# Nanobody mutations at a mixed surface on a peptidase M41 domain

The site on this peptidase M41 domain-containing protein from Hyphomicrobiales sets nonpolar helix surface beside charged side chains and glycine-rich loops. A binder has to cover the nonpolar parts without burying polar groups that lack a partner.

Target sequence: MGFQFHAETAPVIGTIEEPQPDERVCWHEACHAVIGHGFGAVLASVTVRSPAHVEFVSSGSLQPVESVAMSYAGPVGEMALTRCWSTFGQADEADFLARVEAFQFGGCDGCRMALAAWAAVGLPAGIDAARGVFREGQLLVLRIAQERRVRQAIQMLAQELMERHTVSGKRAASIIEPFVRHGEFS

Starting nanobody: QVQLQESGGGLVQPGGSLRLSCAASGDIYYILTMGWYRQAPGHQRELVAVKADLNVTLYTESVKGRFTISRDNARKMVYLQMNSLKPEDTAVYYCNALIKGSGSRRGSYRDYWGQGTQVTVSS

Backbone model:
Amino acid sequence: MGFQFHAETAPVIGTIEEPQPDERVCWHEACHAVIGHGFGAVLASVTVRSPAHVEFVSSGSLQPVESVAMSYAGPVGEMALTRCWSTFGQADEADFLARVEAFQFGGCDGCRMALAAWAAVGLPAGIDAARGVFREGQLLVLRIAQERRVRQAIQMLAQELMERHTVSGKRAASIIEPFVRHGEFS
Amino acid sequence: QVQLQESGGGLVQPGGSLRLSCAASGDIYYILTMGWYRQAPGHQRELVAVKADLNVTLYTESVKGRFTISRDNARKMVYLQMNSLKPEDTAVYYCNALIKGSGSRRGSYRDYWGQGTQVTVSS
């Protein structure tokens, strides 16, 4: 056990600290931002303060499959950190799609992906059509995020988030742009 | 506490139009989806339309082309423009939103519901 200072002069500032952000969370949010920027969405802010999120000023002209990819980008950011790539299993995909079809969905990335997939095909088209878009979006972002320059953008923004905890949209875009030009994935 | 307040229901003739409005207020950090559900007597509550962030929109088939959902994120409002109304559109319409409350909570999004507003389409 380490020794701690308990001196009465310990500044209130020196004893108040923000929680150190989880590196995995930083890569998660950074990937949302990088992929969104690449699809032409306009960043407003990125934060890993609780609750962690990325905010966009506008989504641009996203195609439905790009919206699925954007939602999956968080988990893909974590995969880029660990270099262990995967898609959802078939049972999980079916569950997300069924929950949205029954209008019993939450706010997780899988439910957001399923909502975008259903929006793309329409409810009458059936679950197999929605699954097609759901999988296509996953594969799209997995392919993009494996490019060296894209991973570099994610890493640079994640490092900035580790240090600053909140990054303005303009600053985030300036960090991303040398690696991924705004809108280039569209 | 989060609250959803609907307005704009009423009685209209077939072929008429109505616009429903819903305002979200209270302890709100982020609103993921806003939408409209309806329930006619003897039927289950069904989705009419939902609008998520990133401009993702889903309609039930029976209203597609006649109803338009829109969001004003700055005002935390959702609207449903209902055109070419039919007697089968008669129902109580409920505003719904999937909202994360303020603070440092790591909690899930929660569903919030309005009290409902009656829409009646009859001669």

Residues are numbered sequentially along each chain, not by an antibody scheme. All structures and effects come from a structure prediction model, and no binding has been measured.

At the start, the binder's CDR2 lies against target L62 and the helix carrying L115, with binder D53 forming a salt bridge to target R112. CDR1 reaches target P51 and H53, and CDR3 meets the target loop from F105 to G107. Each trial mutates the template, meaning the best design so far.

## CDR3 and the edge of CDR2

Trial 1 makes S104->G at a CDR3 serine with no stable target contact. Predicted binding is essentially unchanged. Glycine makes no lasting contact either, so the added backbone freedom seems to matter little.

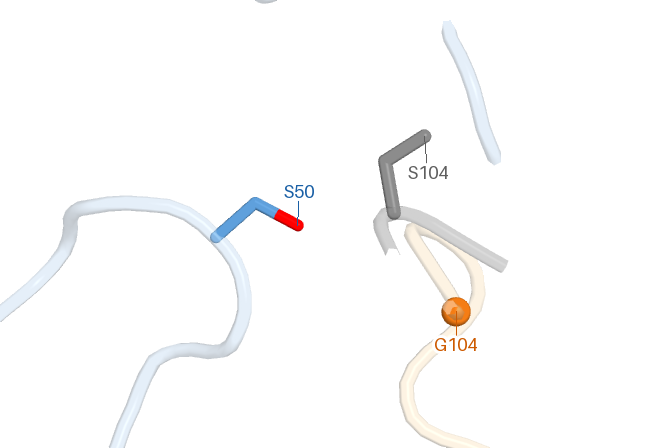
S104->G near target S50, with the old side chain gray, the new one orange and target residues blue. Throughout, dashed lines are the polar contacts of just the one model drawn; some don't hold up in repeat predictions, and the text doesn't count them.

Trial 2 combines N55->Q, where the asparagine grazes target S59, with G103->S, at a position out of steady contact. The predicted effect is neutral. The longer glutamine only brushes target F3, S59 and G60, and the serine finds no partner. Binder R105 gains packing on target P51 while binder Y29 loses its hydrogen bond to target H53, changes that may offset each other.

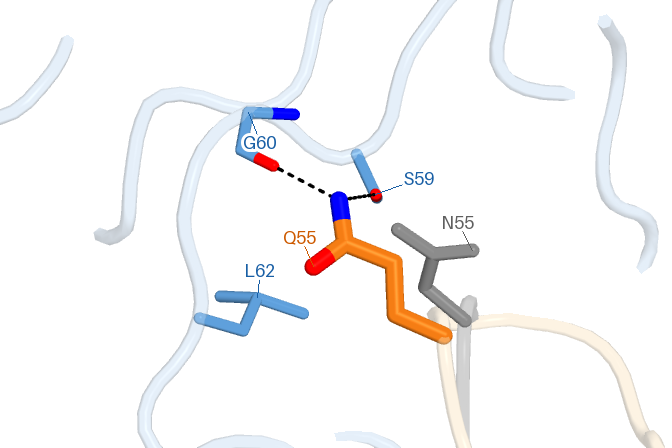
N55->Q with target S59, G60 and L62.

In trial 3, R106->K replaces an arginine that lightly touches target S50. The model predicts no real change in binding. Lysine keeps the positive charge and only skims target V12 and S50. The starting design remains the template.

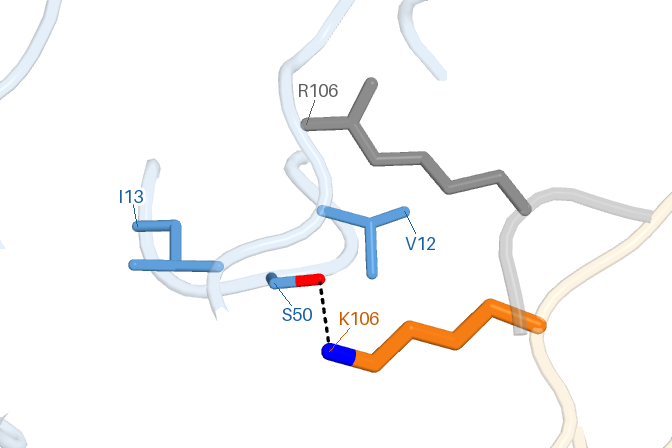
R106->K with target V12, I13 and S50, the old binder overlaid on the new pose.

## The tip of CDR2

Trial 4 introduces L54->I at a leucine that rests on target L62. Predicted binding stays about level. Isoleucine leans on target F3 instead, and binder L98 loses its packing on target F105. One aliphatic side chain appears to serve about as well as another of equal size, and the mutation is not kept.

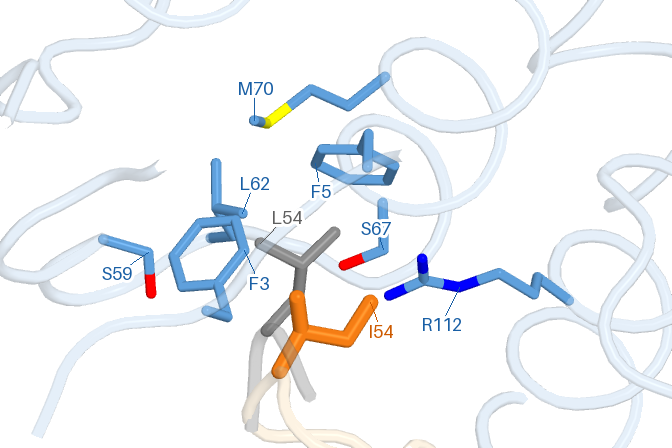
L54->I with target F3, F5, L62 and neighboring residues.

Trial 5 pairs L54->Y, at the same leucine against target L62, with T57->I, where the threonine just reaches target A119. The pair is predicted to strengthen binding greatly and becomes the template. Y54 packs against target F56, L62, S67, M70 and S71, hydrogen bonds to target R112, and bonds through its backbone to target S67. I57 still only grazes target A119, and binder Y29 loses its hydrogen bond to target H53. A large ring with a polar tip plausibly suits this partly polar pocket, although the trial does not separate the two mutations.

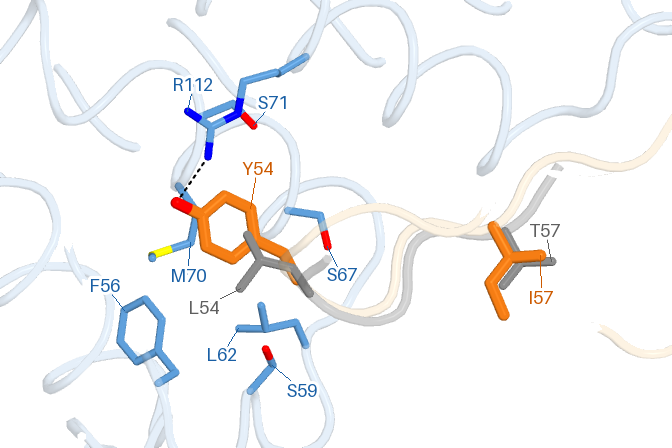
L54->Y and T57->I with target F56, L62, S67, M70, S71 and R112.

## CDR3, CDR1 and the helix face

Trial 6 repeats S104->G on the new template, where the serine again has no steady partner. The predicted effect is negligible. Glycine also stays out of contact, and the template is retained.

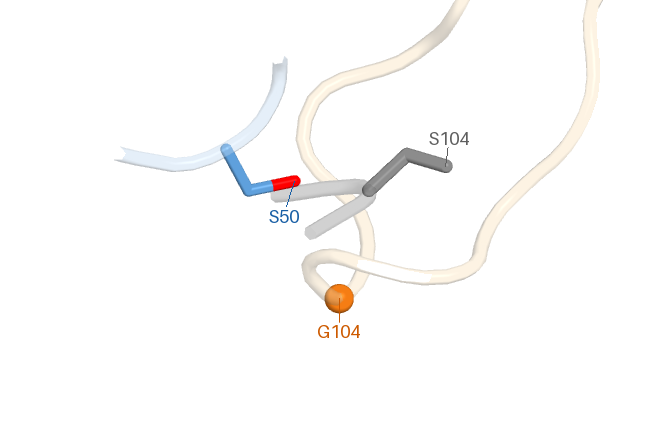
S104->G near target S50.

Trial 7 makes Y29->N and L58->I. The tyrosine lies on target S50, P51 and H53 and hydrogen bonds to the P51 backbone, while the leucine covers target L115, W118 and A119. Together the mutations are predicted to weaken binding sharply. N29 keeps only the packing on target P51, I58 trades target L115 and W118 for L123 while keeping A119, and binder Y54 loses target S71. The smaller asparagine and the differently branched isoleucine may each loosen the fit, and their shares are unknown.

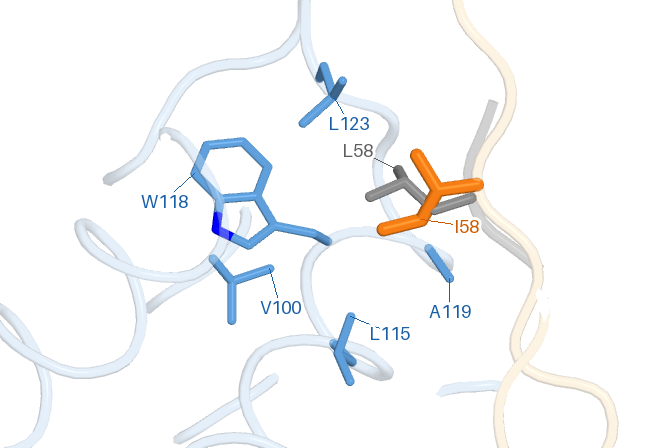
L58->I with target V100, L115, W118, A119 and L123.

Trial 8 places V56->R where the valine sits against target L115 and A116. The predicted effect is strongly negative. The model cannot place the variant reliably, so its contacts are unknown. A long, charged side chain probably fits poorly in a tight nonpolar spot close to target R112.

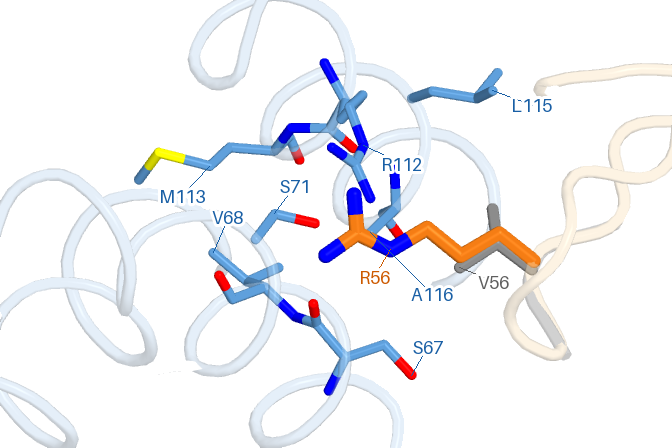
V56->R overlaid on the template's pose, with target R112, L115, A116 and their neighbors.

In trial 9, S108->E alters a CDR3 serine that makes no consistent contact. Binding is predicted to stay much the same. The glutamate also finds no partner and presumably faces solvent.

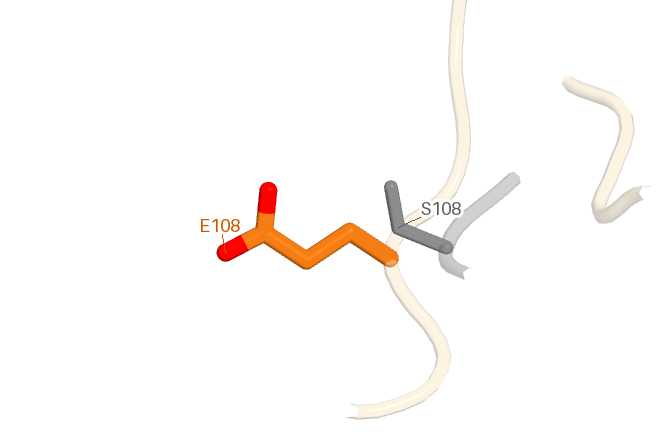
S108->E, with no target residue near enough to draw.

## The pocket beside target R112 and the flanking loops

Trial 10 combines Y29->K and Y54->H, replacing the tyrosines that lie on the target's P51 loop and in its F56 and M70 pocket. The combination is predicted to weaken binding severely. No dependable pose emerges. Histidine may fill the pocket less fully and lysine lacks a flat packing face, but neither can be singled out.

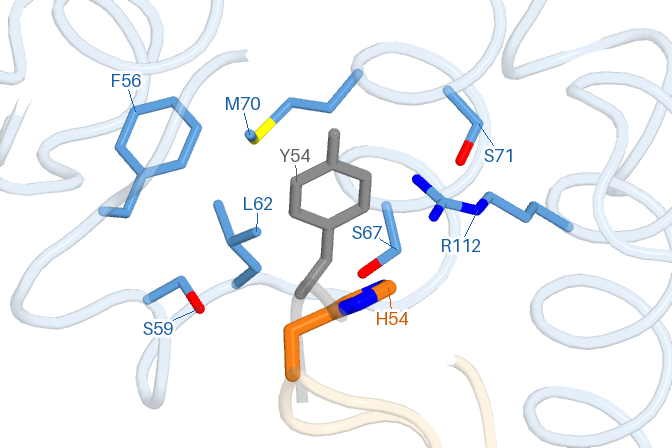
Y54->H with target F56, S67, M70, S71, R112 and nearby residues.

Trial 11 applies Y54->L to the pocket tyrosine and L98->F to a leucine that touches target F105 and G106. A large negative effect is predicted, and the binding mode becomes uncertain. Reverting to leucine presumably gives up the ring's contacts. The starting design holds a pose with L54, however, so crowding of the target loop by F98 may also contribute.

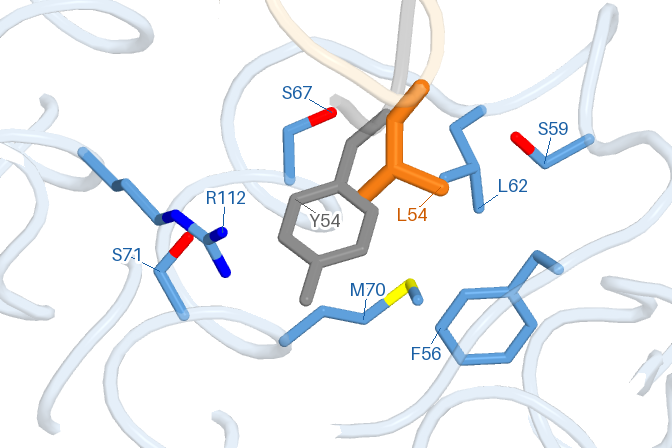
Y54->L with target F56, L62, S67, M70, S71 and R112.

In trial 12, D53->W replaces the aspartate that pairs with target R112. This is predicted to weaken binding substantially, and the model settles on no clear complex. Tryptophan cannot form the salt bridge and adds considerable bulk, either of which could account for the loss.

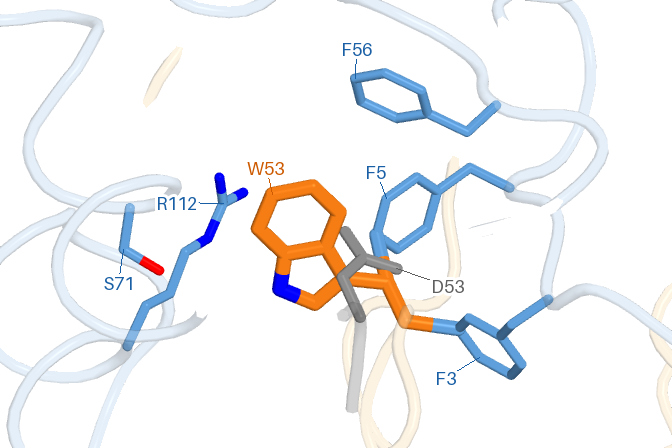
D53->W with target F3, F5, F56, S71 and R112.

## CDR3 and the CDR2 pocket

Trial 13 makes R105->I and R106->L. R105 packs on target S50 and bonds to it through its own backbone, while R106 has no stable partner. Predicted binding hardly moves. Neither new residue holds a contact, which suggests that the link to target S50 contributes little.

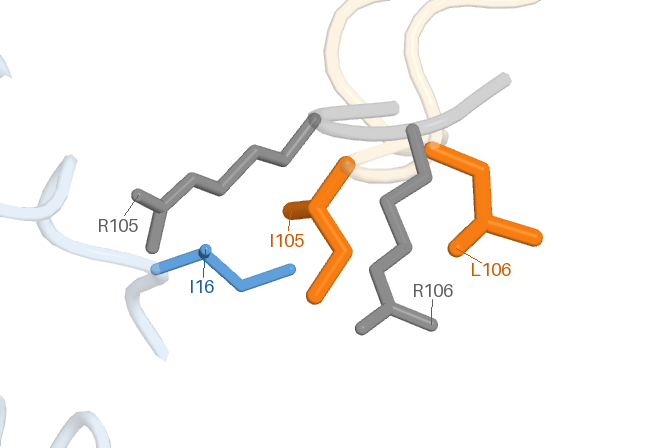
R105->I and R106->L near target I16, the old binder overlaid on the new pose.

Trial 14 makes Y54->R alone, at the tyrosine that packs on target F56 and M70 and bonds to target R112. The predicted effect is large and negative, with no trustworthy pose. Arginine would bring a positive charge into a partly nonpolar pocket beside another arginine, a likely mismatch. The trial 5 design is still the template.

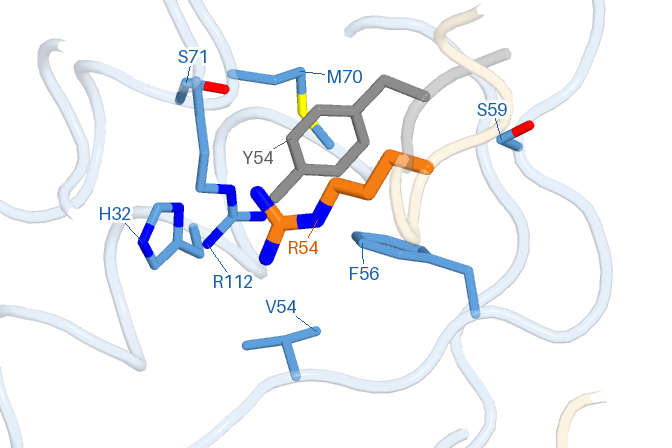
Y54->R with target H32, F56, M70, S71, R112 and nearby residues.

Trial 15 introduces R110->Y at a CDR3 arginine without steady target contact. The mutation is predicted to strengthen binding and is carried forward. Y110 makes no steady contact either, but the pose shifts. Binder V50 now packs on target L115, and binder N55 and K100 hydrogen bond to the backbones of target G60 and A52, respectively. Binder L32 loses its packing on target R112. The effect seems indirect, perhaps through the shape of CDR3, and the contacts do not explain why the pose moves.

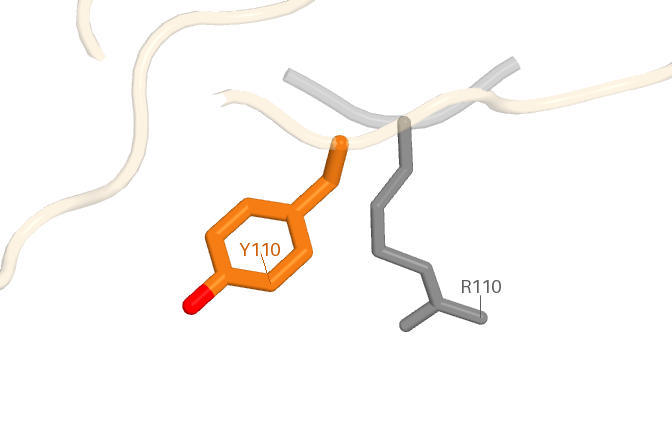
R110->Y, with no target residue close enough to show.

## What the target asks of a binder

The best design carries L54->Y, T57->I and R110->Y. It is predicted to bind far more strongly than the start, and its interface is modelled with confidence.

Final nanobody: QVQLQESGGGLVQPGGSLRLSCAASGDIYYILTMGWYRQAPGHQRELVAVKADYNVILYTESVKGRFTISRDNARKMVYLQMNSLKPEDTAVYYCNALIKGSGSRRGSYYDYWGQGTQVTVSS

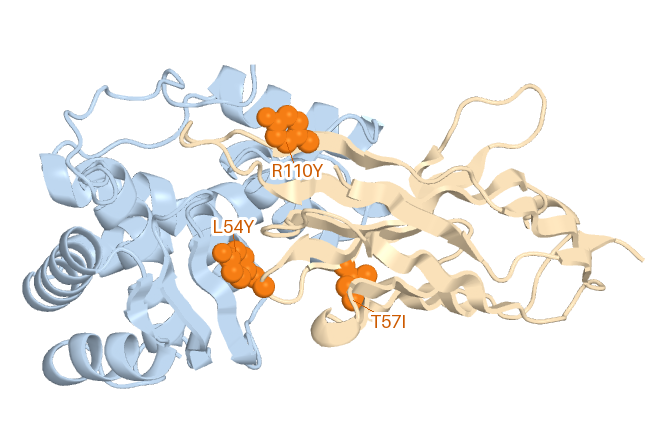
The whole final complex, with the target pale blue, the binder pale orange and the side chains that differ from the start as orange spheres.

The predictions favor an interface built around CDR2. Binder position 54 is best served, among the residues tried, by tyrosine, which in the final model packs against target F56, S67, M70 and S71. Position 53 favors its small acidic residue opposite target R112. A compact nonpolar residue at 56 and, less certainly, leucine at 58 suit the target helix from L115 to A119.

Around this core, binder Y29 and Y30 cover target P51 and H53, L98 and Y109 lie on the target's glycine loop, and K100 and R106 pair with target E29 and E78. These contacts are less well tested, since Y29 and L98 change only in double mutants and those salt bridges are seen in the final pose. Binder positions 103 to 106 and 108 tolerate the substitutions tried on earlier templates, while tyrosine is favored over arginine at 110 despite lying off the target.

The predictions argue most clearly against arginine at binder position 54 or 56, and against trading the D53 salt bridge for a bulky aromatic side chain.